# Minibinder variants against anti-sigma F factor

The target is anti-sigma F factor.

Target sequence: MKNQMNLQFSALSQNESFARVTVASFITQLDPTMDELTEIKTVVSEAVTNAIIHGYESNSDGVVYISVTLHEDGVVELMIRDEGIGIDNVDEAKQPLYTTKPDLERSGMGFTIMENFMDEIRVESTVLEGTTLYLKKHLTNSKALCN

Starting binder: MSEEERREREELTRRKRALLIRVLREEYGDMPLLPNLIYNAFEPLVAGEPGYKFVVDASDPPDVPFPDGNIKLSITRN

Computed backbone of the complex, before any changes:
Amino acid sequence: MKNQMNLQFSALSQNESFARVTVASFITQLDPTMDELTEIKTVVSEAVTNAIIHGYESNSDGVVYISVTLHEDGVVELMIRDEGIGIDNVDEAKQPLYTTKPDLERSGMGFTIMENFMDEIRVESTVLEGTTLYLKKHLTNSKALCN
Amino acid sequence: MSEEERREREELTRRKRALLIRVLREEYGDMPLLPNLIYNAFEPLVAGEPGYKFVVDASDPPDVPFPDGNIKLSITRN
Repeated sequence: MKNQMNLQFSALSQNESFARVTVASFITQLDPTMDELTEIKTVVSEAVTNAIIHGYESNSDGVVYISVTLHEDGVVELMIRDEGIGIDNVDEAKQPLYTTKPDLERSGMGFTIMENFMDEIRVESTVLEGTTLYLKKHLTNSKALCN
Repeated sequence: MSEEERREREELTRRKRALLIRVLREEYGDMPLLPNLIYNAFEPLVAGEPGYKFVVDASDPPDVPFPDGNIKLSITRN
């Protein structure tokens, strides 16, 4: 069974709420717990903020891409992609940053949050070509799509 | 399908629909237009409509409900 949503939107901060609500609305098919839903919403917000602020450096001409795939066993797969400046050293970007530069701190803090709430995270990034984030979470109700 | 199985599926559908409404209310509160559009896009999925597809391309932005003119959304459940 194919159950997928594809969303794209301009890299404007006001589109973050639309992105997280749209993803959360799609995932209700899996009958998630409220904690699971809140965690996924938080992850989408962090990932979209990274794309807008770090990927596109707040240039609203950029486009953010999101794909969500729901599996019959209760697995959610998320892909969030930008075509911005990319990340030079992915391993350094994942570490917490204690800095007076909020945009750098946000990038480091965002990955920590995503790792805490998701079961799997993978980052593919190429400088000047963009960043793609792959995320996976196993929801408690593995039979919800059987309605 | 037994009567009990039908009742369980109906309860699951009601629970999913309540989650969808809650997601929209938590984000948008009493805003009428955008929540209704999102609800209508996703409610058939919650109801288990087979073969549901929904596509929006707002390159020519529709009136008010979408926040920006470069929104493309496609939803597929086979």

All structures here are computed, and each effect reflects a model's assessment of the interface rather than a measurement.

## The helices and the N-terminus

The first candidate changes binder Ile38 to Leu and Val46 to Ile, both in helix 2. Ile38 rests against target Phe18, and the Val46 backbone hydrogen-bonds to target Asn147. The pair is expected to enhance affinity greatly, and this candidate becomes the incumbent. Leu38 still meets target Phe18, Ile46 only grazes target Thr28, and hydrogen bonds to target Asn147 disappear. Leucine may fit the aromatic ring better, but the contacts do not explain the gain or assign it to either mutation.

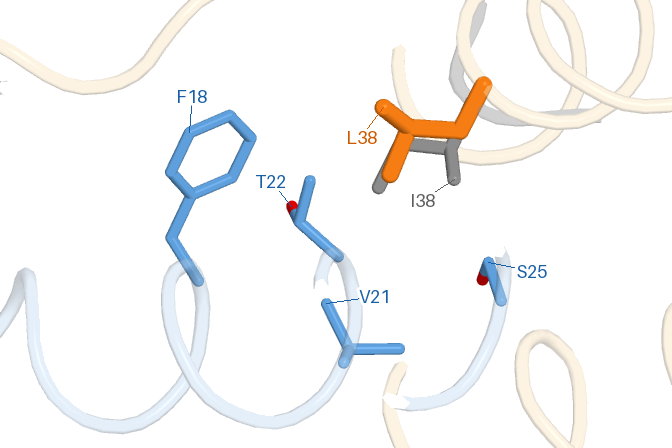
Ile38 to Leu, with the old side chain gray, the new one orange, and target Phe18, Val21, Thr22 and Ser25 blue. These views use one predicted model apiece and draw its polar contacts as dashes; the text goes by what most predictions agree on, which may be fewer bonds.

Ile46 to His alters the side chain that grazes target Thr28. It comes out behind in the prediction. Histidine hydrogen-bonds to target Thr28 and touches target Gln29, but the binder loop loses contacts with target Phe9 and Ser10, which may outweigh the new bond.

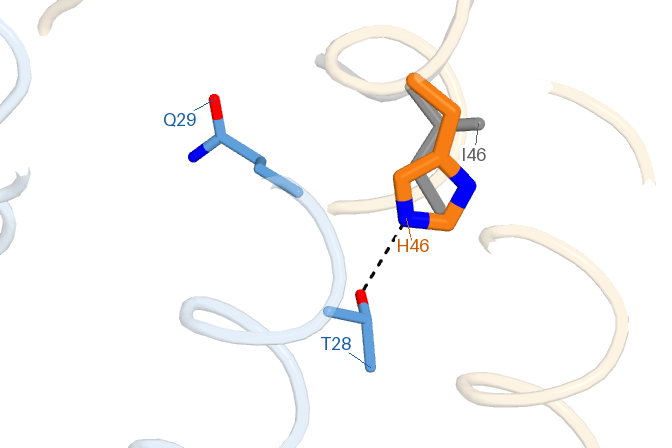
Ile46 to His, beside target Thr28 and Gln29.

Ser2 to Thr changes an N-terminal residue with no lasting target contact. Predicted binding is essentially unchanged, and the incumbent stays. Threonine also finds no steady partner, probably because this end lies outside the interface.

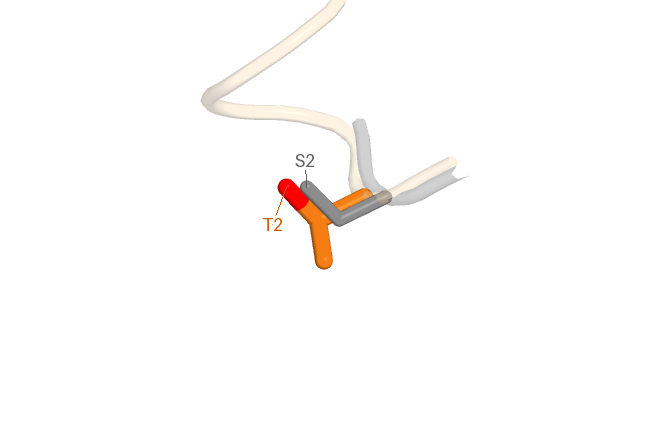
Ser2 to Thr, with no target residue close enough to draw.

Lys16 to Tyr, in helix 1, comes with Ile46 to Tyr. Lys16 hydrogen-bonds to the backbone of target Gln29 and Ala144 and lies against target Asp31, while Ile46 skims target Thr28. The combination is predicted to diminish binding sharply. The model cannot place this binder reliably, so crowding by the two rings is only a possible explanation.

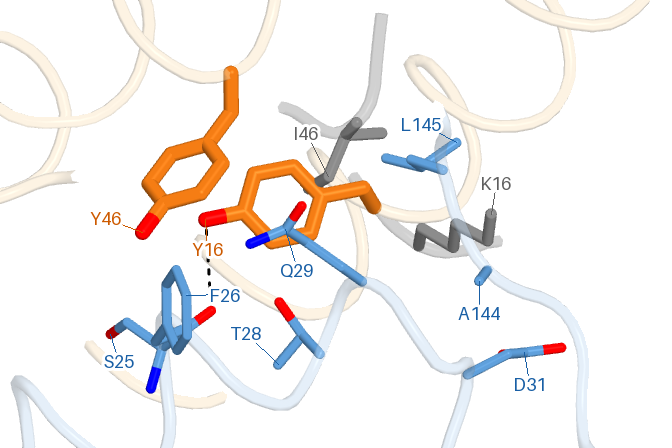
Lys16 to Tyr and Ile46 to Tyr, near target Thr28, Gln29, Asp31 and Ala144.

## The strands and their connecting loop

Another candidate combines Phe54 to Pro in strand 1 with Gly69 to Pro in the loop. Phe54 has no stable target contact, whereas Gly69 forms backbone hydrogen bonds with target Ser10. This pair is expected to hurt binding badly. Neither proline engages the target, Asp68 takes up target Ser10, and Phe66 and Pro67 leave target Phe18. Proline restricts the backbone and lacks an amide hydrogen, so either mutation could distort this region.

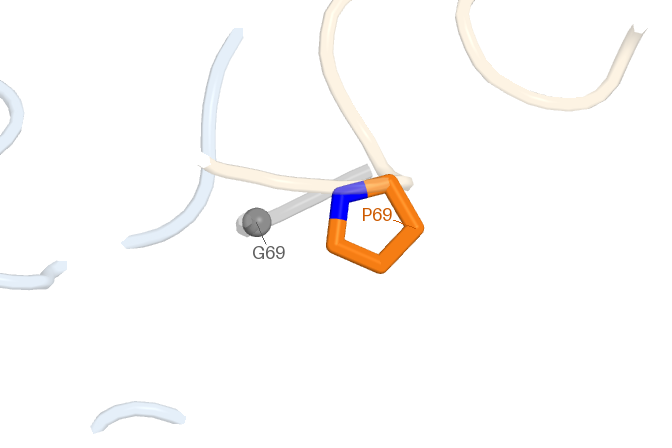
Gly69 to Pro, with the old binder overlaid on the new pose and no target residue within drawing range.

Leu73 to Lys replaces a strand 2 side chain nestled among target Met5, Leu7 and Thr22. The candidate falls far behind in the prediction. No dependable pose emerges, plausibly because burying a charge in this largely nonpolar patch is costly.

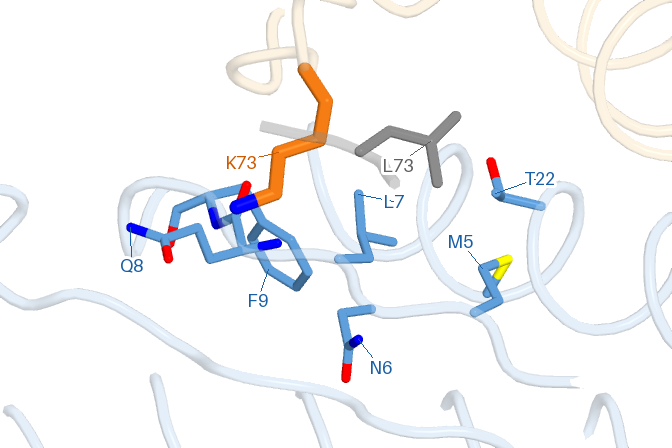
Leu73 to Lys, overlaid on the earlier pose, near target Met5, Leu7 and Thr22.

Ile46 to Val is paired with Lys72 to Arg. Ile46 lightly touches target Thr28, and Lys72 lies against target Gln8 and pairs with its backbone. Together they are expected to reduce affinity greatly. Arg72 keeps those contacts, and Val46 reaches target Thr28, Gln29 and Asn147. A backbone hydrogen bond to target Ser10 passes from Gly69 to Asn70, hinting at a disturbed loop, though the size of the loss is unexplained.

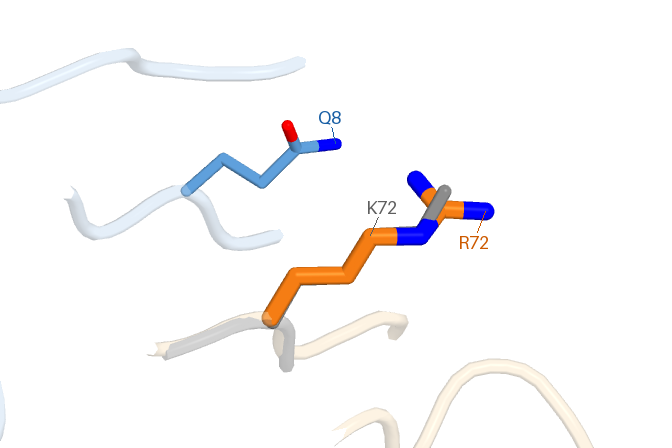
Lys72 to Arg, beside target Gln8.

Lys72 to Val and Arg77 to Gln both alter strand 2, where Lys72 meets target Gln8 and Arg77 touches target Asn3 and hydrogen-bonds to target Gln29. The prediction puts this candidate far behind. Val72 preserves the strand pairing, but Gln77 keeps only the contact with target Asn3, and the loop loses hydrogen bonds to target Ser10. Glutamine may be too short to reach target Gln29, although either mutation could be responsible.

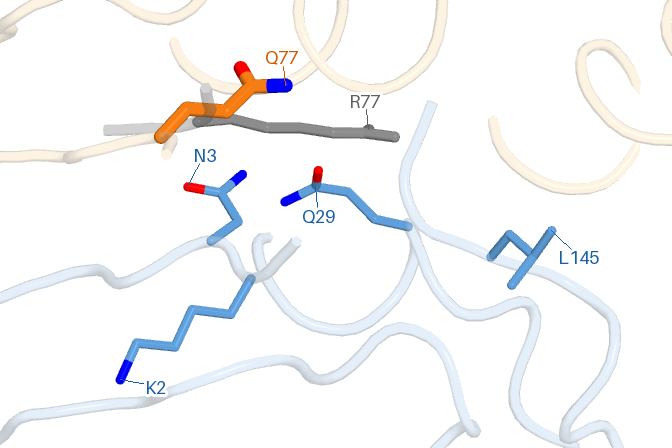
Arg77 to Gln, with target Lys2, Asn3, Gln29 and Leu145.

Lys72 to Arg now appears alone, opposite target Gln8. It is predicted to diminish binding, though less than it does alongside Val46. Local contacts persist, but the loop's bonds to target Ser10 rearrange and Leu34 leaves target Phe18. The cost appears to be indirect, and conserving the charge does not prevent it.

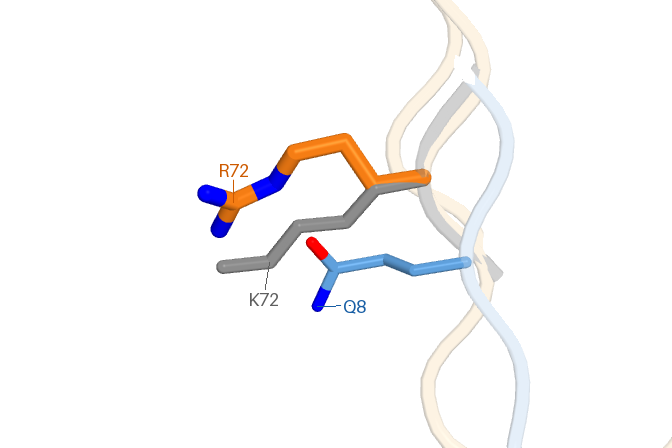
Lys72 to Arg alone, beside target Gln8.

## Helix 1, the loop and the C-terminus

Leu24 to Ala shortens a helix 1 residue that only brushes target Val21 and Ser25. This is expected to reduce affinity. Ala24 retains a faint contact with target Val21, while Leu38 loses target Phe18 and Ile75 loses target Met5. The leucine may therefore brace the binder and position other interface residues.

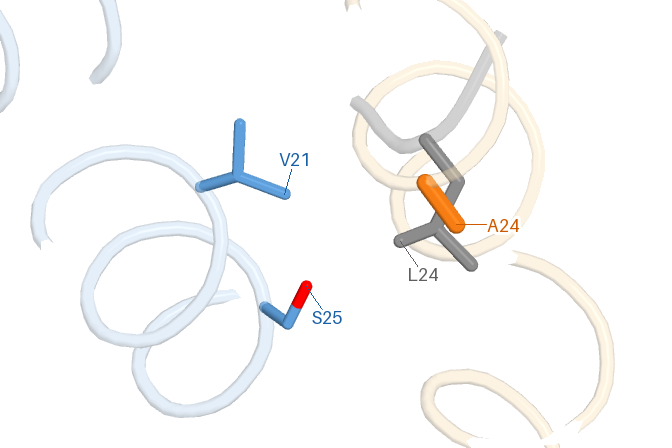
Leu24 to Ala, near target Val21 and Ser25.

Lys16 to Ala changes the residue that bonds to the backbone of target Gln29 and Ala144. Predicted binding drops steeply. Alanine makes only glancing contact with target Thr28, Gln29 and Asp31. Lysine's reach and charged amine probably suit the backbone carbonyls and nearby acid, and neither alanine nor tyrosine offers that combination.

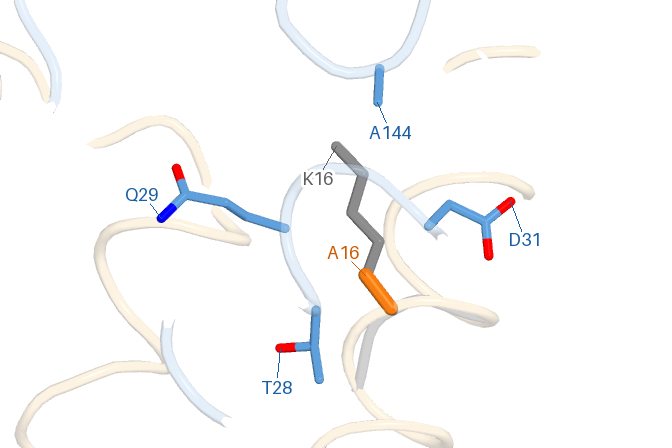
Lys16 to Ala, with target Thr28, Gln29, Asp31 and Ala144.

Ile71 to Pro affects a loop residue lying against target Phe9 and Phe18. It is expected to hurt binding severely. Pro71 holds no steady contact, and neighboring hydrogen bonds to target Ser10 are lost. The likely cost is both lost hydrophobic packing and a reshaped approach to strand 2.

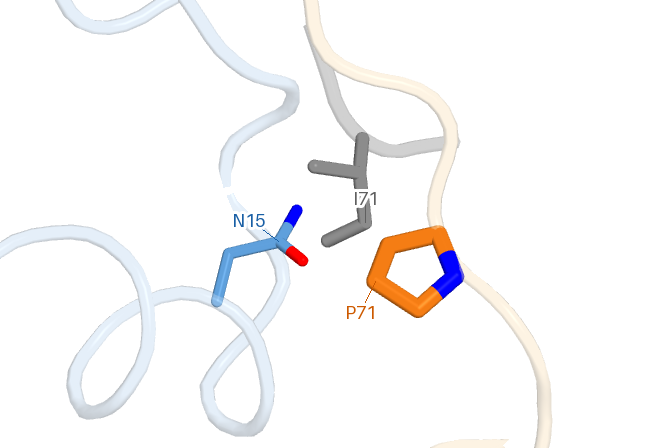
Ile71 to Pro near target Asn15, with the old binder overlaid on the new pose.

Leu20 to Gln accompanies Asn78 to Ser. Leu20 sits against target Ser25, and the terminal Asn78 pairs with the backbone of target Lys2. This candidate comes out far behind in the prediction. Both contacts survive, and Ser78 adds a hydrogen bond to target Lys2, while Asn70 loses its bond to target Ser10. A polar group may be poorly tolerated at position 20, but the contacts give no clear cause and neither mutation is tested alone.

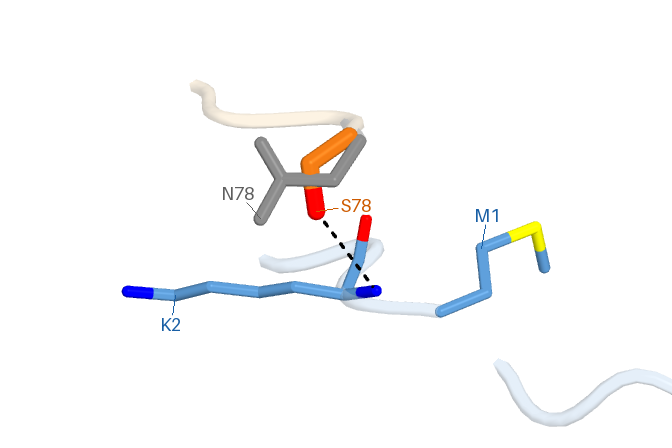
Asn78 to Ser, beside target Met1 and Lys2.

## Along helix 2

Leu45 to Glu puts an acid where leucine leans on target Phe26 and Gln29. The mutation is expected to reduce affinity greatly. Glu45 has no lasting target contact, probably because a carboxylate prefers water to an aromatic surface.

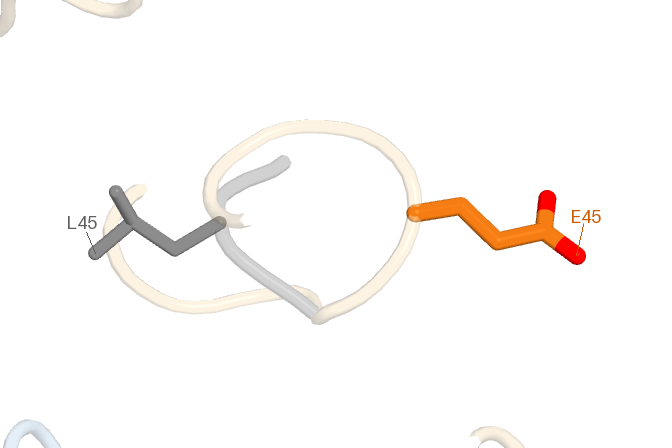
Leu45 to Glu, with the old binder overlaid on the new pose and no target residue near enough to show.

Ala41 to Ile enlarges a residue that makes no steady target contact. It is predicted to boost binding, and joins Leu38 and Ile46 in the new incumbent. Ile41 does not engage the target either, so direct contacts cannot explain the gain. The larger side chain may improve packing within the binder.

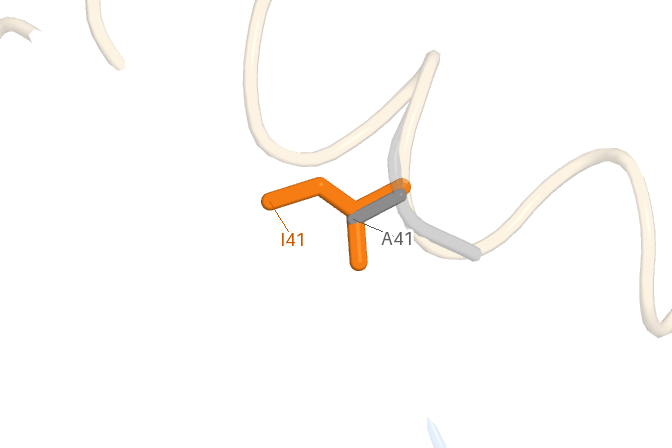
Ala41 to Ile, with no target residue close enough to draw.

Ile46 to Val, on this new background, restores the starting residue where isoleucine skims target Thr28. The prediction is about level, so the incumbent keeps Ile46. Valine lightly touches target Thr28, Gln29 and Asn147. Either branched side chain seems acceptable, which points indirectly to Leu38 as the source of the first candidate's gain, although the backgrounds differ.

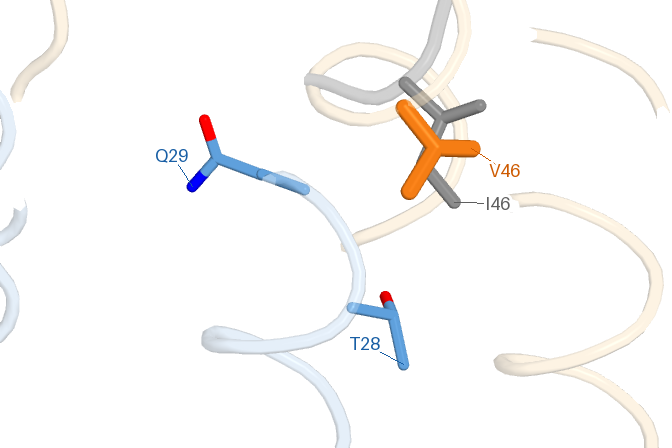
Ile46 to Val, beside target Thr28 and Gln29.

## Helix 1 and the loop at target Phe18

Glu27 to Met replaces a residue that forms a salt bridge with target Arg20 and touches target Ser17 and Val21. It is predicted to diminish binding sharply. The binder's placement becomes uncertain, and the likeliest reason is that neutral methionine cannot supply the charge pairing.

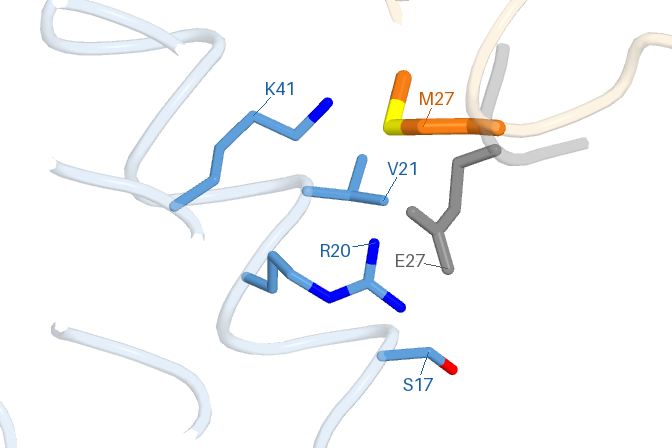
Glu27 to Met, with target Ser17, Arg20, Val21 and Lys41.

Leu19 to Lys is combined with Ile71 to Lys. Leu19 covers target Thr28, Asp31 and Pro32, and Ile71 rests on target Phe18. The pair is expected to hurt binding greatly. The pose shifts, with Lys19 forming a salt bridge to target Asp31 and Lys71 a hydrogen bond to target Asn15. Lys71 still touches target Phe18, but Leu34, Leu38 and Pro67 lose it. The new polar contacts apparently cannot repay the lost hydrophobic packing.

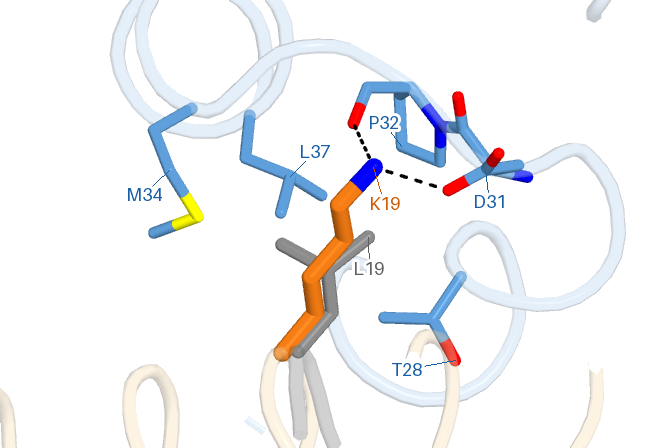
Leu19 to Lys, with target Thr28, Asp31, Pro32, Met34 and Leu37.

## The whole interface

The best design carries Ile38 to Leu, Ala41 to Ile and Val46 to Ile. It comes out far ahead of the start in the prediction, with a confidently modelled interface.

Final binder: MSEEERREREELTRRKRALLIRVLREEYGDMPLLPNLLYNIFEPLIAGEPGYKFVVDASDPPDVPFPDGNIKLSITRN

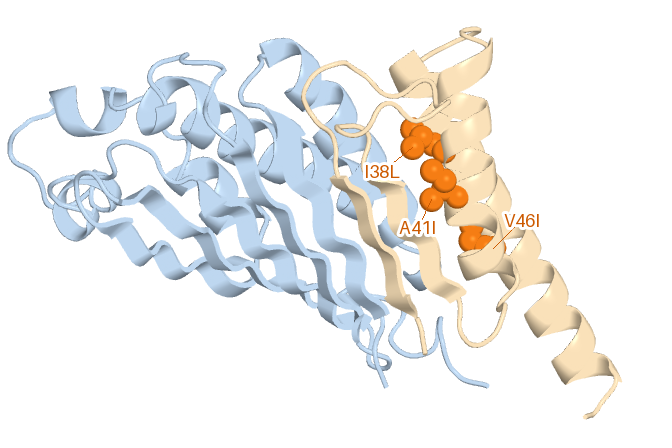
The final complex, with the target pale blue, the binder pale orange, and the side chains that differ from the start as orange spheres.

The predictions favor a binder that pairs strand 2 with the target's N-terminal strand and covers the adjacent helix with nonpolar side chains. Binder Leu34, Leu38, Phe66, Pro67 and Ile71 gather around target Phe18. Binder Phe42, Leu45, Leu73 and Ile75 cover the patch formed by target Met5, Leu7, Thr22 and Phe26. Larger aliphatic residues are preferred to alanine at binder positions 24 and 41, while position 46 accepts Ile or Val.

Among polar contacts, the predictions favor binder Lys16 reaching the target backbone and binder Glu27 facing target Arg20, with Lys preferred to Arg at position 72. Keeping binder Leu19, Leu20, Gly69 and Arg77 also looks prudent, though that evidence comes only from paired mutations. The changes to avoid are charges in the hydrophobic patches, new prolines in the loop leading into strand 2, and histidine or possibly other rings at position 46. An added hydrogen bond or salt bridge is not expected to help when established contacts are lost with it.